The target was sulfurtransferase complex subunit TusB from Halopseudomonas xinjiangensis.

Target sequence: MSKHPDGTPAVLHLLRHAPLEGAAFGHCLRTLGAAHGVVLIEDAVYALNPGTSIYVSLAQLPATVSLYALDTDMIGRGVSLALPARITVIGYAELVQLCVEYDKVLSW

Starting nanobody, numbered sequentially rather than by an antibody scheme: QVQLQESGGGLVQPGGSLRLSCAASGSGFHLYRLGWYRQPPGKQREWVATISAEGRIMYADSVKGRFAISRDNAKNTVYLQMNDLKPEDTAVYYCNAFRLRENSWGQGTQVTVSS

Predicted starting complex, target first:
Amino acid sequence: MSKHPDGTPAVLHLLRHAPLEGAAFGHCLRTLGAAHGVVLIEDAVYALNPGTSIYVSLAQLPATVSLYALDTDMIGRGVSLALPARITVIGYAELVQLCVEYDKVLSW
Amino acid sequence: QVQLQESGGGLVQPGGSLRLSCAASGSGFHLYRLGWYRQPPGKQREWVATISAEGRIMYADSVKGRFAISRDNAKNTVYLQMNDLKPEDTAVYYCNAFRLRENSWGQGTQVTVSS
């Protein structure tokens, strides 16, 4: 079980909706703590299109925040190039592993 | 935690081929999701290909049909066979290994495609 060294809970945030569908994306990004993780799934992978304001926000997240995107959702939506350097492309097996490893999982 | 070392980069003419290797040290190699990314000059890093612990392979559209990822768990090595190379494939290529929040990257190997 992985926890932040100072005992602060490690939270994994699952973003599922496109950045423009509502306030969830912005709320999630404003709640991130050190050693949190963000996984982009479903329509949330559209945040990886270069030239959007949310793409810039993702690229500017603190280095302590882990950023992931689900491979099948990326391919299904044609999102594969010019990724923020910090993103790791994962599959479903790794998503399950992350959900077990973090102290809490919040879906947005 | 696994440590990764890429090799096999170099200068090649358009249309040529290279095979990149990434040797892993440490235990449990067979449990890792492995991948190749690249960073072209002056550009952000791009995803190239991944191969899961179960052997599921995914490619970025830009390399599909020209590149092949494979793994040899007995040798703790992941490979990227690159065929029909183009100038736009010029980049530093990075190996990645991911497992249980462990996210390890190699130092990179330079591939230059130029006539």
């Amino acid at each position: 079980m992985s926890k932040h060294p100072d005992g602060t809970p490690a939270v994994l945030h699952l973003l599922r909706h496109a950045p423009l569908e509502g306030a969830a994306f912005g709320h999630c990004l404003r709640t991130l703590g050190a050693a949190h993780g963000v996984v982009l799934i479903e329509d949330a992978v559209y945040a990886l299109n270069p030239g959007t304001s949310i793409y810039v926000s993702l690229a500017q997240l603190p280095a302590t925040v882990s950023l992931y995107a689900l491979d099948t959702d990326m391919i299904g939506r044609g999102v594969s190039l010019a990724l923020p350097a910090r993103i790791t492309v994962i599959g479903y097996a790794e998503l399950v592993q992350l959900c077990v490893e973090y102290d809490k999982v919040l879906s947005w | 935690q696994v440590q990764l070392q890429e090799s096999g980069g170099g200068l090649v003419q358009p249309g040529g081929s290279l095979r990149l290797s990434c040797a892993a040290s440490g235990s449990g190699f067979h449990l890792y999701r492995l991948g190749w990314y690249r960073q072209p000059p002056g550009k952000q890093r791009e995803w190239v290909a991944t191969i899961s612990a179960e052997g599921r392979i995914m490619y970025a559209d830009s390399v599909k049909g020209r590149f092949a990822i494979s793994r040899d768990n007995a040798k703790n090595t992941v490979y990227l066979q690159m065929n029909d190379l183009k100038p736009e494939d010029t980049a530093v290529y990075y190996c990645n290994a991911f497992r249980l929040r462990e996210n390890s990257w190699g130092q990179g190997t330079q591939v230059t495609v130029s006539s």

Every structure and every effect on binding described here came from computation, not experiment.

## Step 1: p.Arg101Asn

The binder's Arg101, in CDR3, lay against target Ser2, Glu101 and Tyr102. Modeling suggested that the binder retained its affinity after p.Arg101Asn, and the baseline stayed. The asparagine reached only the target's Met1, so the arginine's contacts probably contributed little.

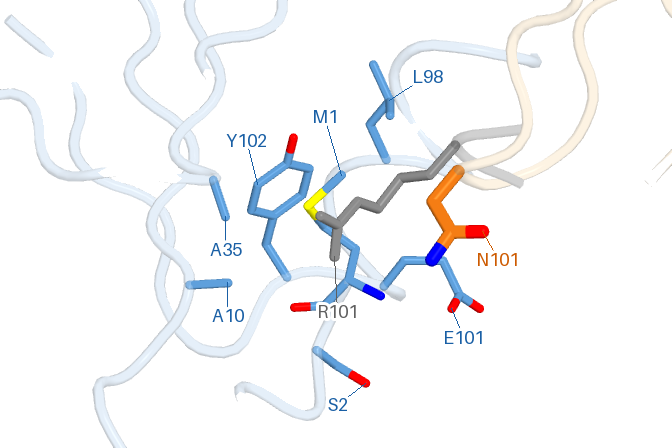
The p.Arg101Asn swap near target Met1, Ser2, Glu101 and Tyr102, with the old side chain gray, the new one orange and target residues blue. In every panel, a dashed line is a polar contact in that particular model; the text goes by what most predictions agree on, which may be fewer bonds.

## Step 2: p.Phe98Tyr and p.Arg101Lys

The binder's Phe98, also in CDR3, rested on target Tyr68, Ile90, Glu94 and Leu98, with Arg101 nearby at Tyr102. With p.Phe98Tyr and p.Arg101Lys together, the predicted hold was far weaker, and both were dropped. No reliable binding arrangement emerged. An added hydroxyl may have suited this largely hydrophobic patch poorly, but neither swap was isolated.

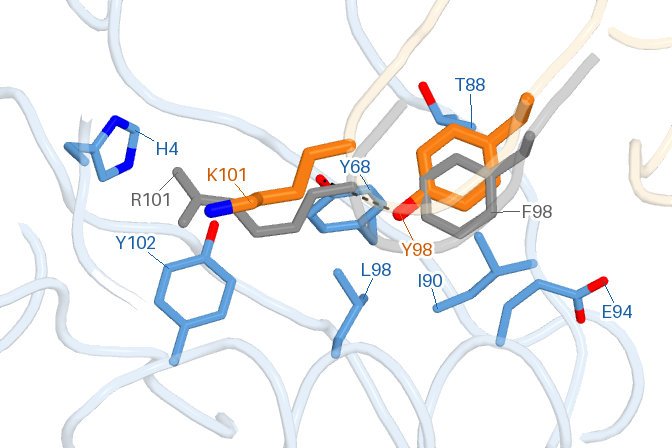
The p.Phe98Tyr and p.Arg101Lys swaps near target Tyr68, Ile90, Leu98 and Tyr102.

## Step 3: p.Leu100Arg and p.Asn103Arg

In CDR3, Leu100 touched target Gln97 and Glu101, its backbone hydrogen-bonding to Gln97, while Asn103 hydrogen-bonded to target Thr88. The variant with p.Leu100Arg and p.Asn103Arg was predicted to bind better, and it became the baseline.

Arg100 gave up the backbone bond but formed a salt bridge with target Glu101. Arg103 kept the Thr88 bond and reached the backbone of target Ala85 and Arg86, as a long hydrogen-bond donor can. In the framework, Arg45 gained a backbone bond to target Ala85, and Tyr37 moved there from Val89. Either swap could have supplied the gain.

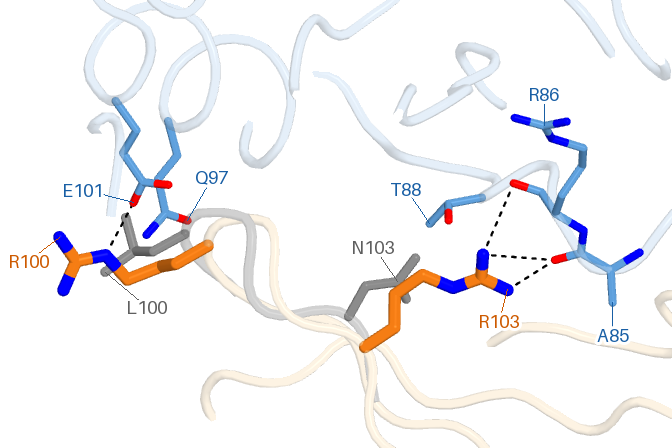
The p.Leu100Arg and p.Asn103Arg swaps with target Ala85, Arg86, Thr88, Gln97 and Glu101.

## Step 4: p.Arg33Ser

Arg33, in CDR1, formed salt bridges with target Asp71 and Glu94, hydrogen-bonded to the Val89 backbone and lay along Val89 and Ile90. The predicted verdict on p.Arg33Ser was strongly destabilizing, and it was discarded. Serine touched only Glu94, and the binder's Thr50 lost target Val89. So small a side chain probably left the space beside the target's strand unfilled.

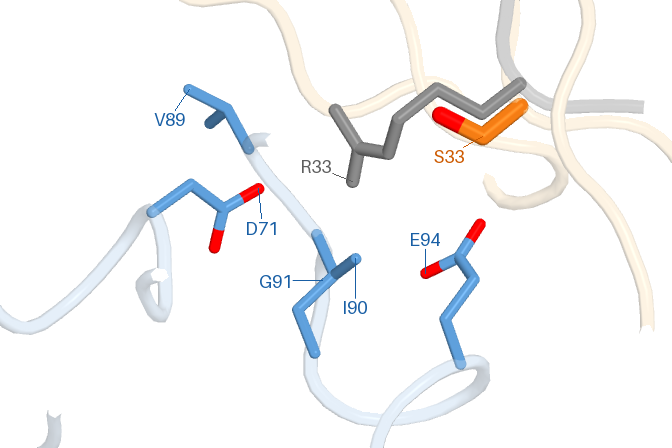
The p.Arg33Ser swap near target Asp71, Val89, Ile90 and Glu94.

## Step 5: p.Arg56Tyr and p.Arg103Asn

Arg56, in CDR2, paired with target Asp71, and Arg103 bonded to target Ala85, Arg86 and Thr88. Modeling suggested that p.Arg56Tyr with p.Arg103Asn cost affinity, so the baseline stayed. Tyr56 found no lasting partner, and Asn103 kept only Thr88. The lost salt bridge, the lost bonds to the target's loop, or both could have been responsible.

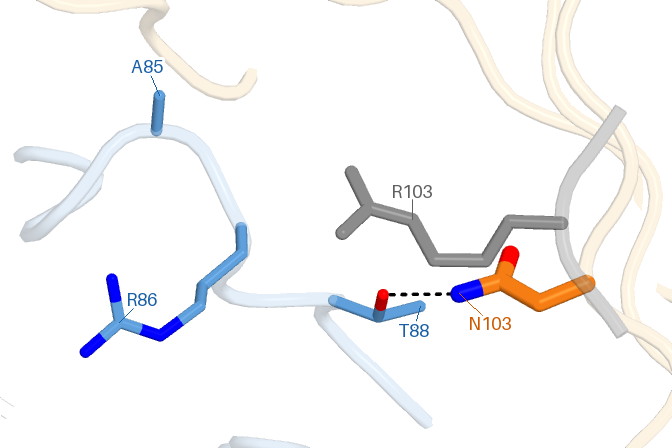
The p.Arg103Asn swap with target Ala85, Arg86 and Thr88.

## Step 6: p.Phe98Lys and p.Arg101Trp

In the baseline, Phe98 covered target Tyr68, Thr88, Ile90 and Glu94, and Arg101 hydrogen-bonded to target Tyr102 and the backbones of Ser2 and Ala35. With p.Phe98Lys and p.Arg101Trp, the computed hold was much weaker, and neither was kept. The model could not place this variant dependably. Burying a charge on a hydrophobic patch is costly, though the bulky tryptophan may also have interfered.

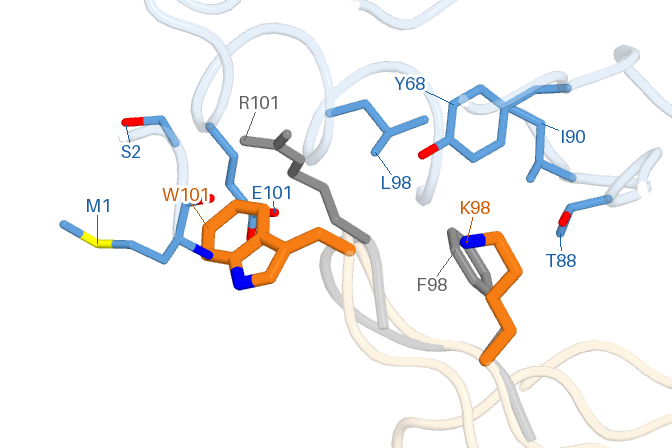
The p.Phe98Lys and p.Arg101Trp swaps, laid onto the earlier design's pose, near target Ser2, Tyr68, Ile90 and Glu101.

## Step 7: p.Arg100Glu

The binder's Arg100 lay against target Gln97 and paired with target Glu101. Relative to the baseline, p.Arg100Glu was predicted to bind far worse and was set aside. No trustworthy complex was obtained, plausibly because the new carboxylate repelled that of Glu101.

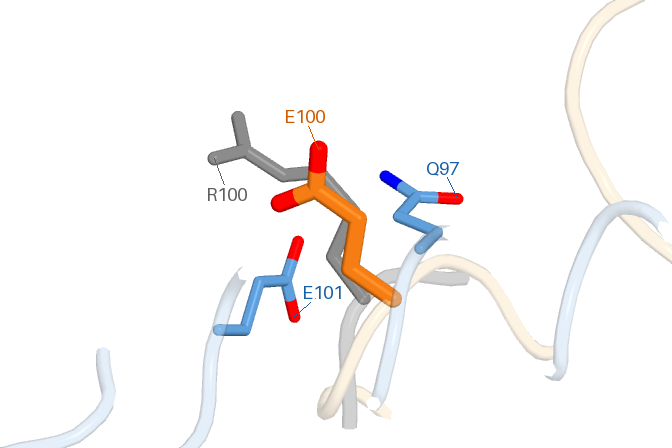
The p.Arg100Glu swap, laid onto the earlier design's pose, beside target Gln97 and Glu101.

## Step 8: p.Arg101His

The binder's Arg101 bonded to target Ser2, Ala35 and Tyr102. The computed effect of p.Arg101His was neutral, leaving the baseline in place. Histidine hydrogen-bonded to target Glu101 instead. Like step 1, this suggested that the position could accommodate different polar side chains.

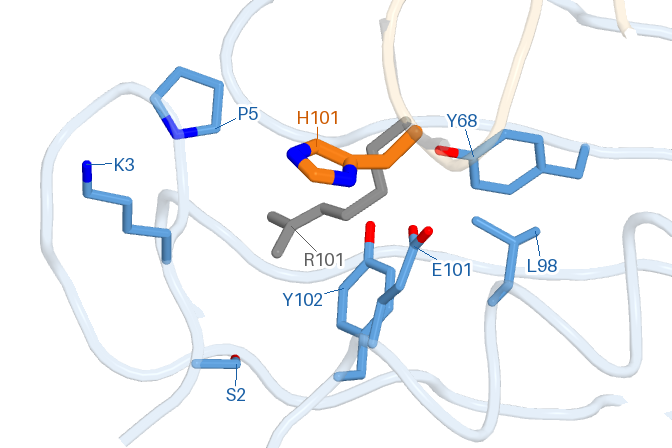
The p.Arg101His swap near target Ser2, Glu101 and Tyr102.

## Step 9: p.Ser52Arg

Ser52, in CDR2, only grazed target Glu94. Modeling suggested a large loss of affinity upon p.Ser52Arg, which was not kept. No credible arrangement was found. Despite the acidic target residues nearby, a long cation may have crowded a region already occupied by the binder's Arg33 and Arg56.

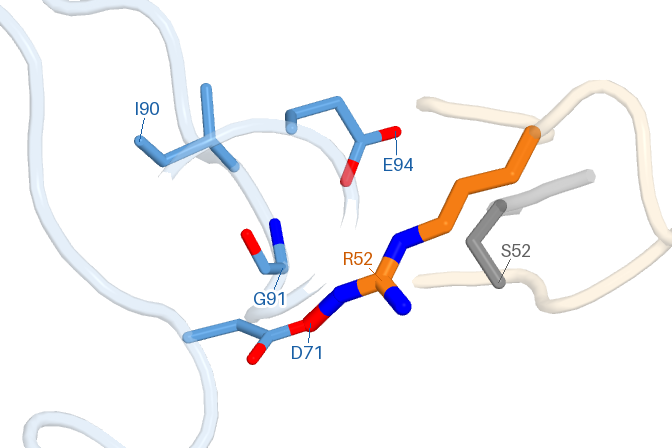
The p.Ser52Arg swap near target Asp71, Ile90, Gly91 and Glu94.

## Step 10: p.Ser52Lys

The same serine at the edge of target Glu94 was next changed by p.Ser52Lys. The predicted hold was far weaker, and serine stayed. Again the binder's placement was uncertain. Both replacements were long and positive, so size and charge could not be separated as causes.

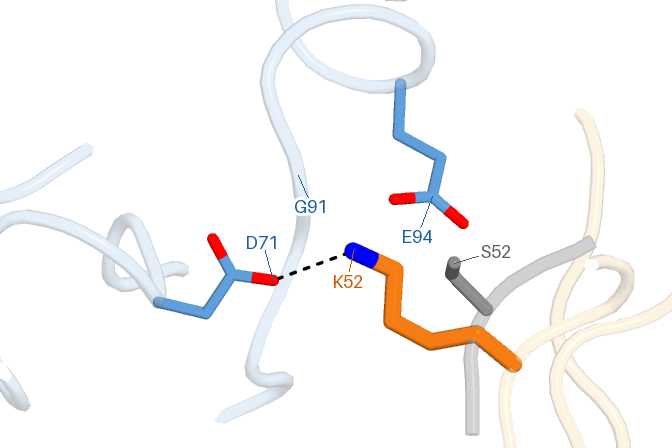
The p.Ser52Lys swap near target Asp71, Gly91 and Glu94.

## Step 11: p.Met58Leu and p.Phe98Met

Met58, in CDR2, spanned target Asp71, Met74, Ile75 and Ser80, while Phe98 sat on the patch around target Tyr68 and Ile90. Combining p.Met58Leu and p.Phe98Met made the predicted binding far worse, and the baseline stood.

Leu58 no longer reached Met74 or Ser80. Met98 kept the ring's partners and added target Leu98, while Arg103 lost target Arg86. Leucine's shorter reach or the loss of a rigid ring may have mattered, even though both swaps preserved hydrophobicity.

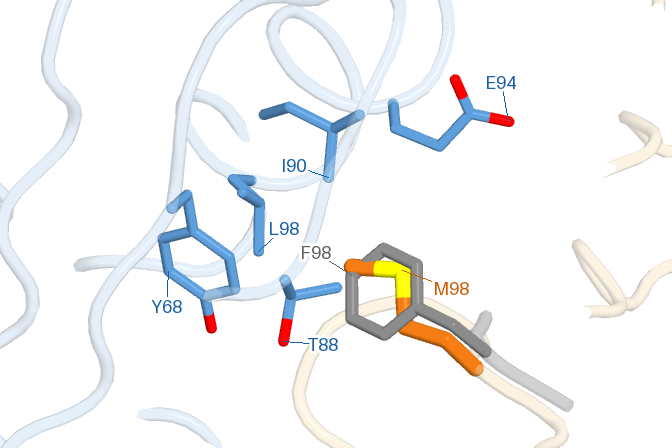
The p.Phe98Met swap against target Tyr68, Thr88, Ile90, Glu94 and Leu98.

## Step 12: p.Arg33Leu

Arg33 bridged target Asp71 and Glu94 and lay along Val89 and Ile90. The predicted verdict on p.Arg33Leu was neutral, and arginine remained. Leucine lost the salt bridges and the backbone bond but settled against Ile90 and Glu94. Set beside the serine result, this suggested that hydrophobic bulk at Ile90 could stand in for charge pairing.

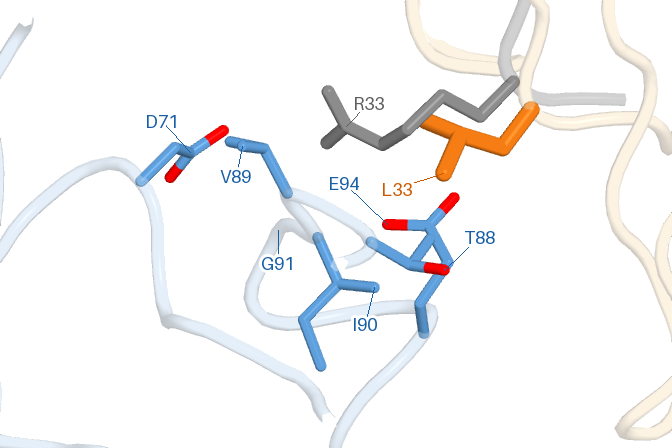
The p.Arg33Leu swap near target Asp71, Val89, Ile90 and Glu94.

## Step 13: p.Phe98Thr and p.Arg100His

Phe98 contacted target Tyr68, Thr88, Ile90 and Glu94, and Arg100 paired with target Glu101. Modeling suggested that affinity was retained with p.Phe98Thr and p.Arg100His, and neither was carried forward.

Thr98 touched only Thr88, and His100 hydrogen-bonded to Glu101. Elsewhere, the binder's Trp47, Met58 and Asp61 picked up target Leu81. Those contacts may have offset the missing ring, although the paired swaps left this uncertain.

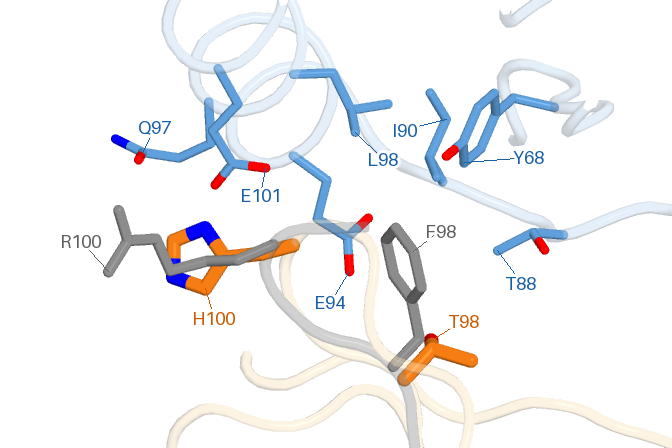
The p.Phe98Thr and p.Arg100His swaps near target Tyr68, Thr88, Gln97 and Glu101.

## Step 14: p.Arg100Lys

The binder's Arg100 met the target helix at Gln97 and Glu101. In the p.Arg100Lys variant, the modeled hold was essentially unchanged, as was the baseline. Lysine touched both residues without forming the salt bridge, implying that this ion pair was worth little.

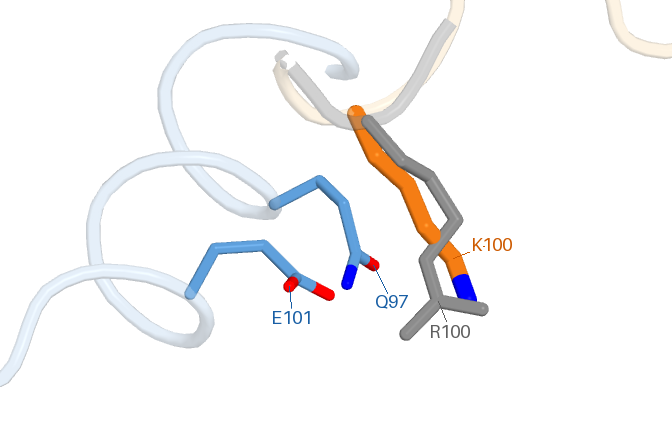
The p.Arg100Lys swap beside target Gln97 and Glu101.

## Step 15: p.Arg99Leu

Arg99, in CDR3, had no persistent contact with the target. Relative to the baseline, p.Arg99Leu was expected to bind about the same and was not adopted. Leucine found no partner either, consistent with a side chain outside the interface.

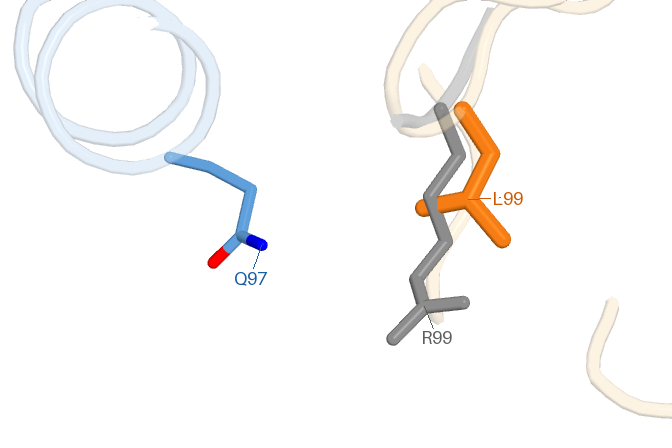
The p.Arg99Leu swap near target Gln97.

## Step 16: p.Arg100Gly

The p.Arg100Gly swap removed the side chain that lay against target Gln97 and paired with Glu101. Its computed effect was stabilizing, and it became the baseline.

Glycine only brushed target Gln97, Leu98 and Glu101. Farther away, Met58 gained target Leu81, and the framework's Asp61 moved its backbone bond from target Ser80 to Leu81. The local contacts did not explain the gain. Glycine's small size and backbone freedom may have let CDR3 settle more comfortably against the helix.

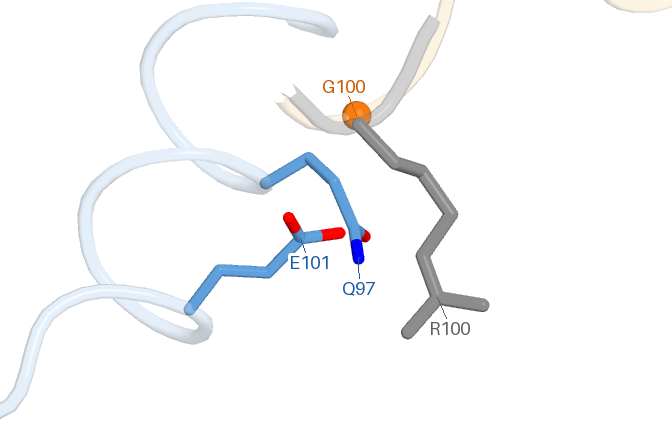
The p.Arg100Gly swap beside target Gln97 and Glu101.

## Step 17: p.Arg33Tyr and p.Met58Arg

Arg33 engaged target Asp71, Val89, Ile90 and Glu94, while Met58 covered target Asp71, Met74, Ile75 and Leu81. Modeling suggested that p.Arg33Tyr with p.Met58Arg sharply reduced affinity, and both were dropped.

Tyr33 kept the Val89 backbone bond but lost Ile90 and the salt bridges. Arg58 paired with Asp71 but gave up Met74 and Leu81, and the binder's Glu54 came close to the like-charged target Glu94. The new ion pair apparently could not repay these costs.

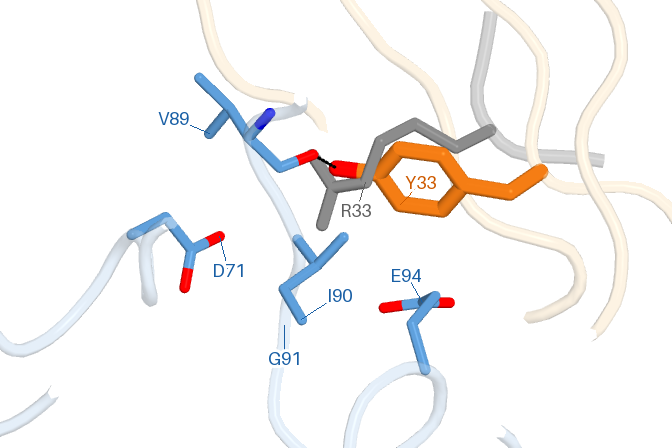
The p.Arg33Tyr swap near target Asp71, Val89, Ile90 and Glu94.

## Step 18: p.Arg101Lys and p.Arg103Thr

The binder's Arg101 contacted target Ala35, Glu101 and Tyr102, and Arg103 bonded to target Ala85 and Thr88. With p.Arg101Lys and p.Arg103Thr, the predicted hold was far weaker, so both arginines stayed.

Lys101 still touched Glu101 and Tyr102 but lost its hydrogen bonds, and Thr103 scarcely reached target Tyr68 and Thr88. The binder shifted, and Tyr37 and Arg45 lost interactions with target Ala85. Shortening residue 103 was a plausible cause, but lysine at 101 also featured in step 2 and could not be cleared.

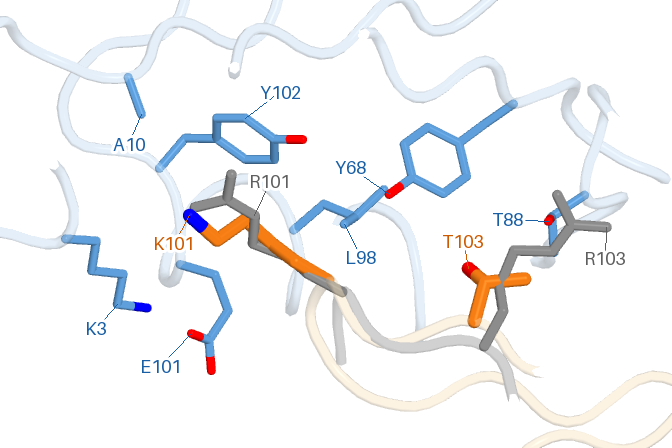
The p.Arg101Lys and p.Arg103Thr swaps near target Tyr68, Thr88, Glu101 and Tyr102.

## Step 19: p.Phe98Ile

Phe98 still lay across target Tyr68, Thr88, Ile90 and Glu94. Relative to the baseline, p.Phe98Ile was predicted to bind far worse and was not retained. Isoleucine reached only Thr88, and Arg103 lost its bond to target Ala85. Reduced coverage may have hurt, but threonine had equally limited reach in step 13, on a different background, without a net penalty. The contacts did not fully explain the difference.

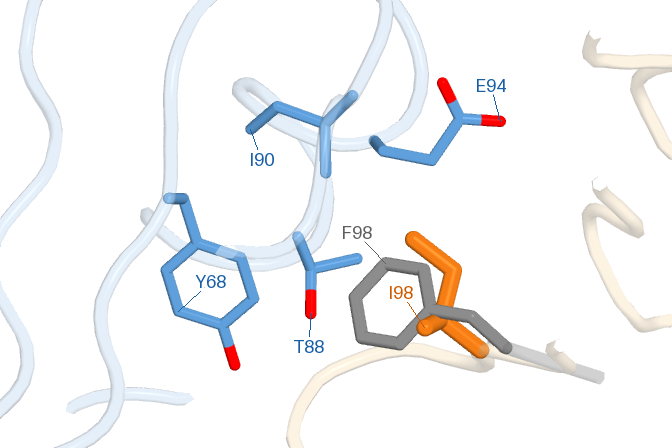
The p.Phe98Ile swap near target Tyr68, Thr88, Ile90 and Glu94.

## The resulting design

The best design came from step 16 and differed from the start by p.Leu100Gly and p.Asn103Arg. It was predicted to bind far better than the starting nanobody, with a confidently modeled interface.

Final sequence: QVQLQESGGGLVQPGGSLRLSCAASGSGFHLYRLGWYRQPPGKQREWVATISAEGRIMYADSVKGRFAISRDNAKNTVYLQMNDLKPEDTAVYYCNAFRGRERSWGQGTQVTVSS

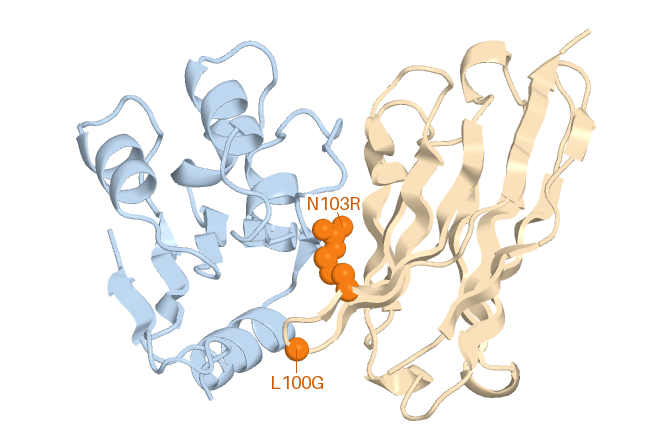
The final complex, with the target pale blue, the binder pale orange and side chains that differ from the start as orange spheres.

The predictions favored covering the target's strand from Thr88 to Ile90 and its neighboring helices. Binder position 33 needed enough side chain to reach target Ile90, either arginine, which also paired with Asp71 and Glu94, or leucine. Phenylalanine was the safest choice at 98, although threonine was tolerated alongside His100. Glycine was preferred at 100, while 99 accepted leucine and 101 accepted asparagine or histidine.

On the evidence of paired swaps only, the models also favored Arg103 reaching target Ala85 and Thr88, Arg56 facing Asp71, and Met58 across Met74, Ile75 and Leu81. The framework's Tyr37, Arg45, Trp47 and Asp61 held the target loop from Leu81 to Ala85 but were never varied.

The clearest predicted liabilities were serine at 33, long cations at 52, isoleucine at 98 and glutamate at 100, opposite the target's Glu101.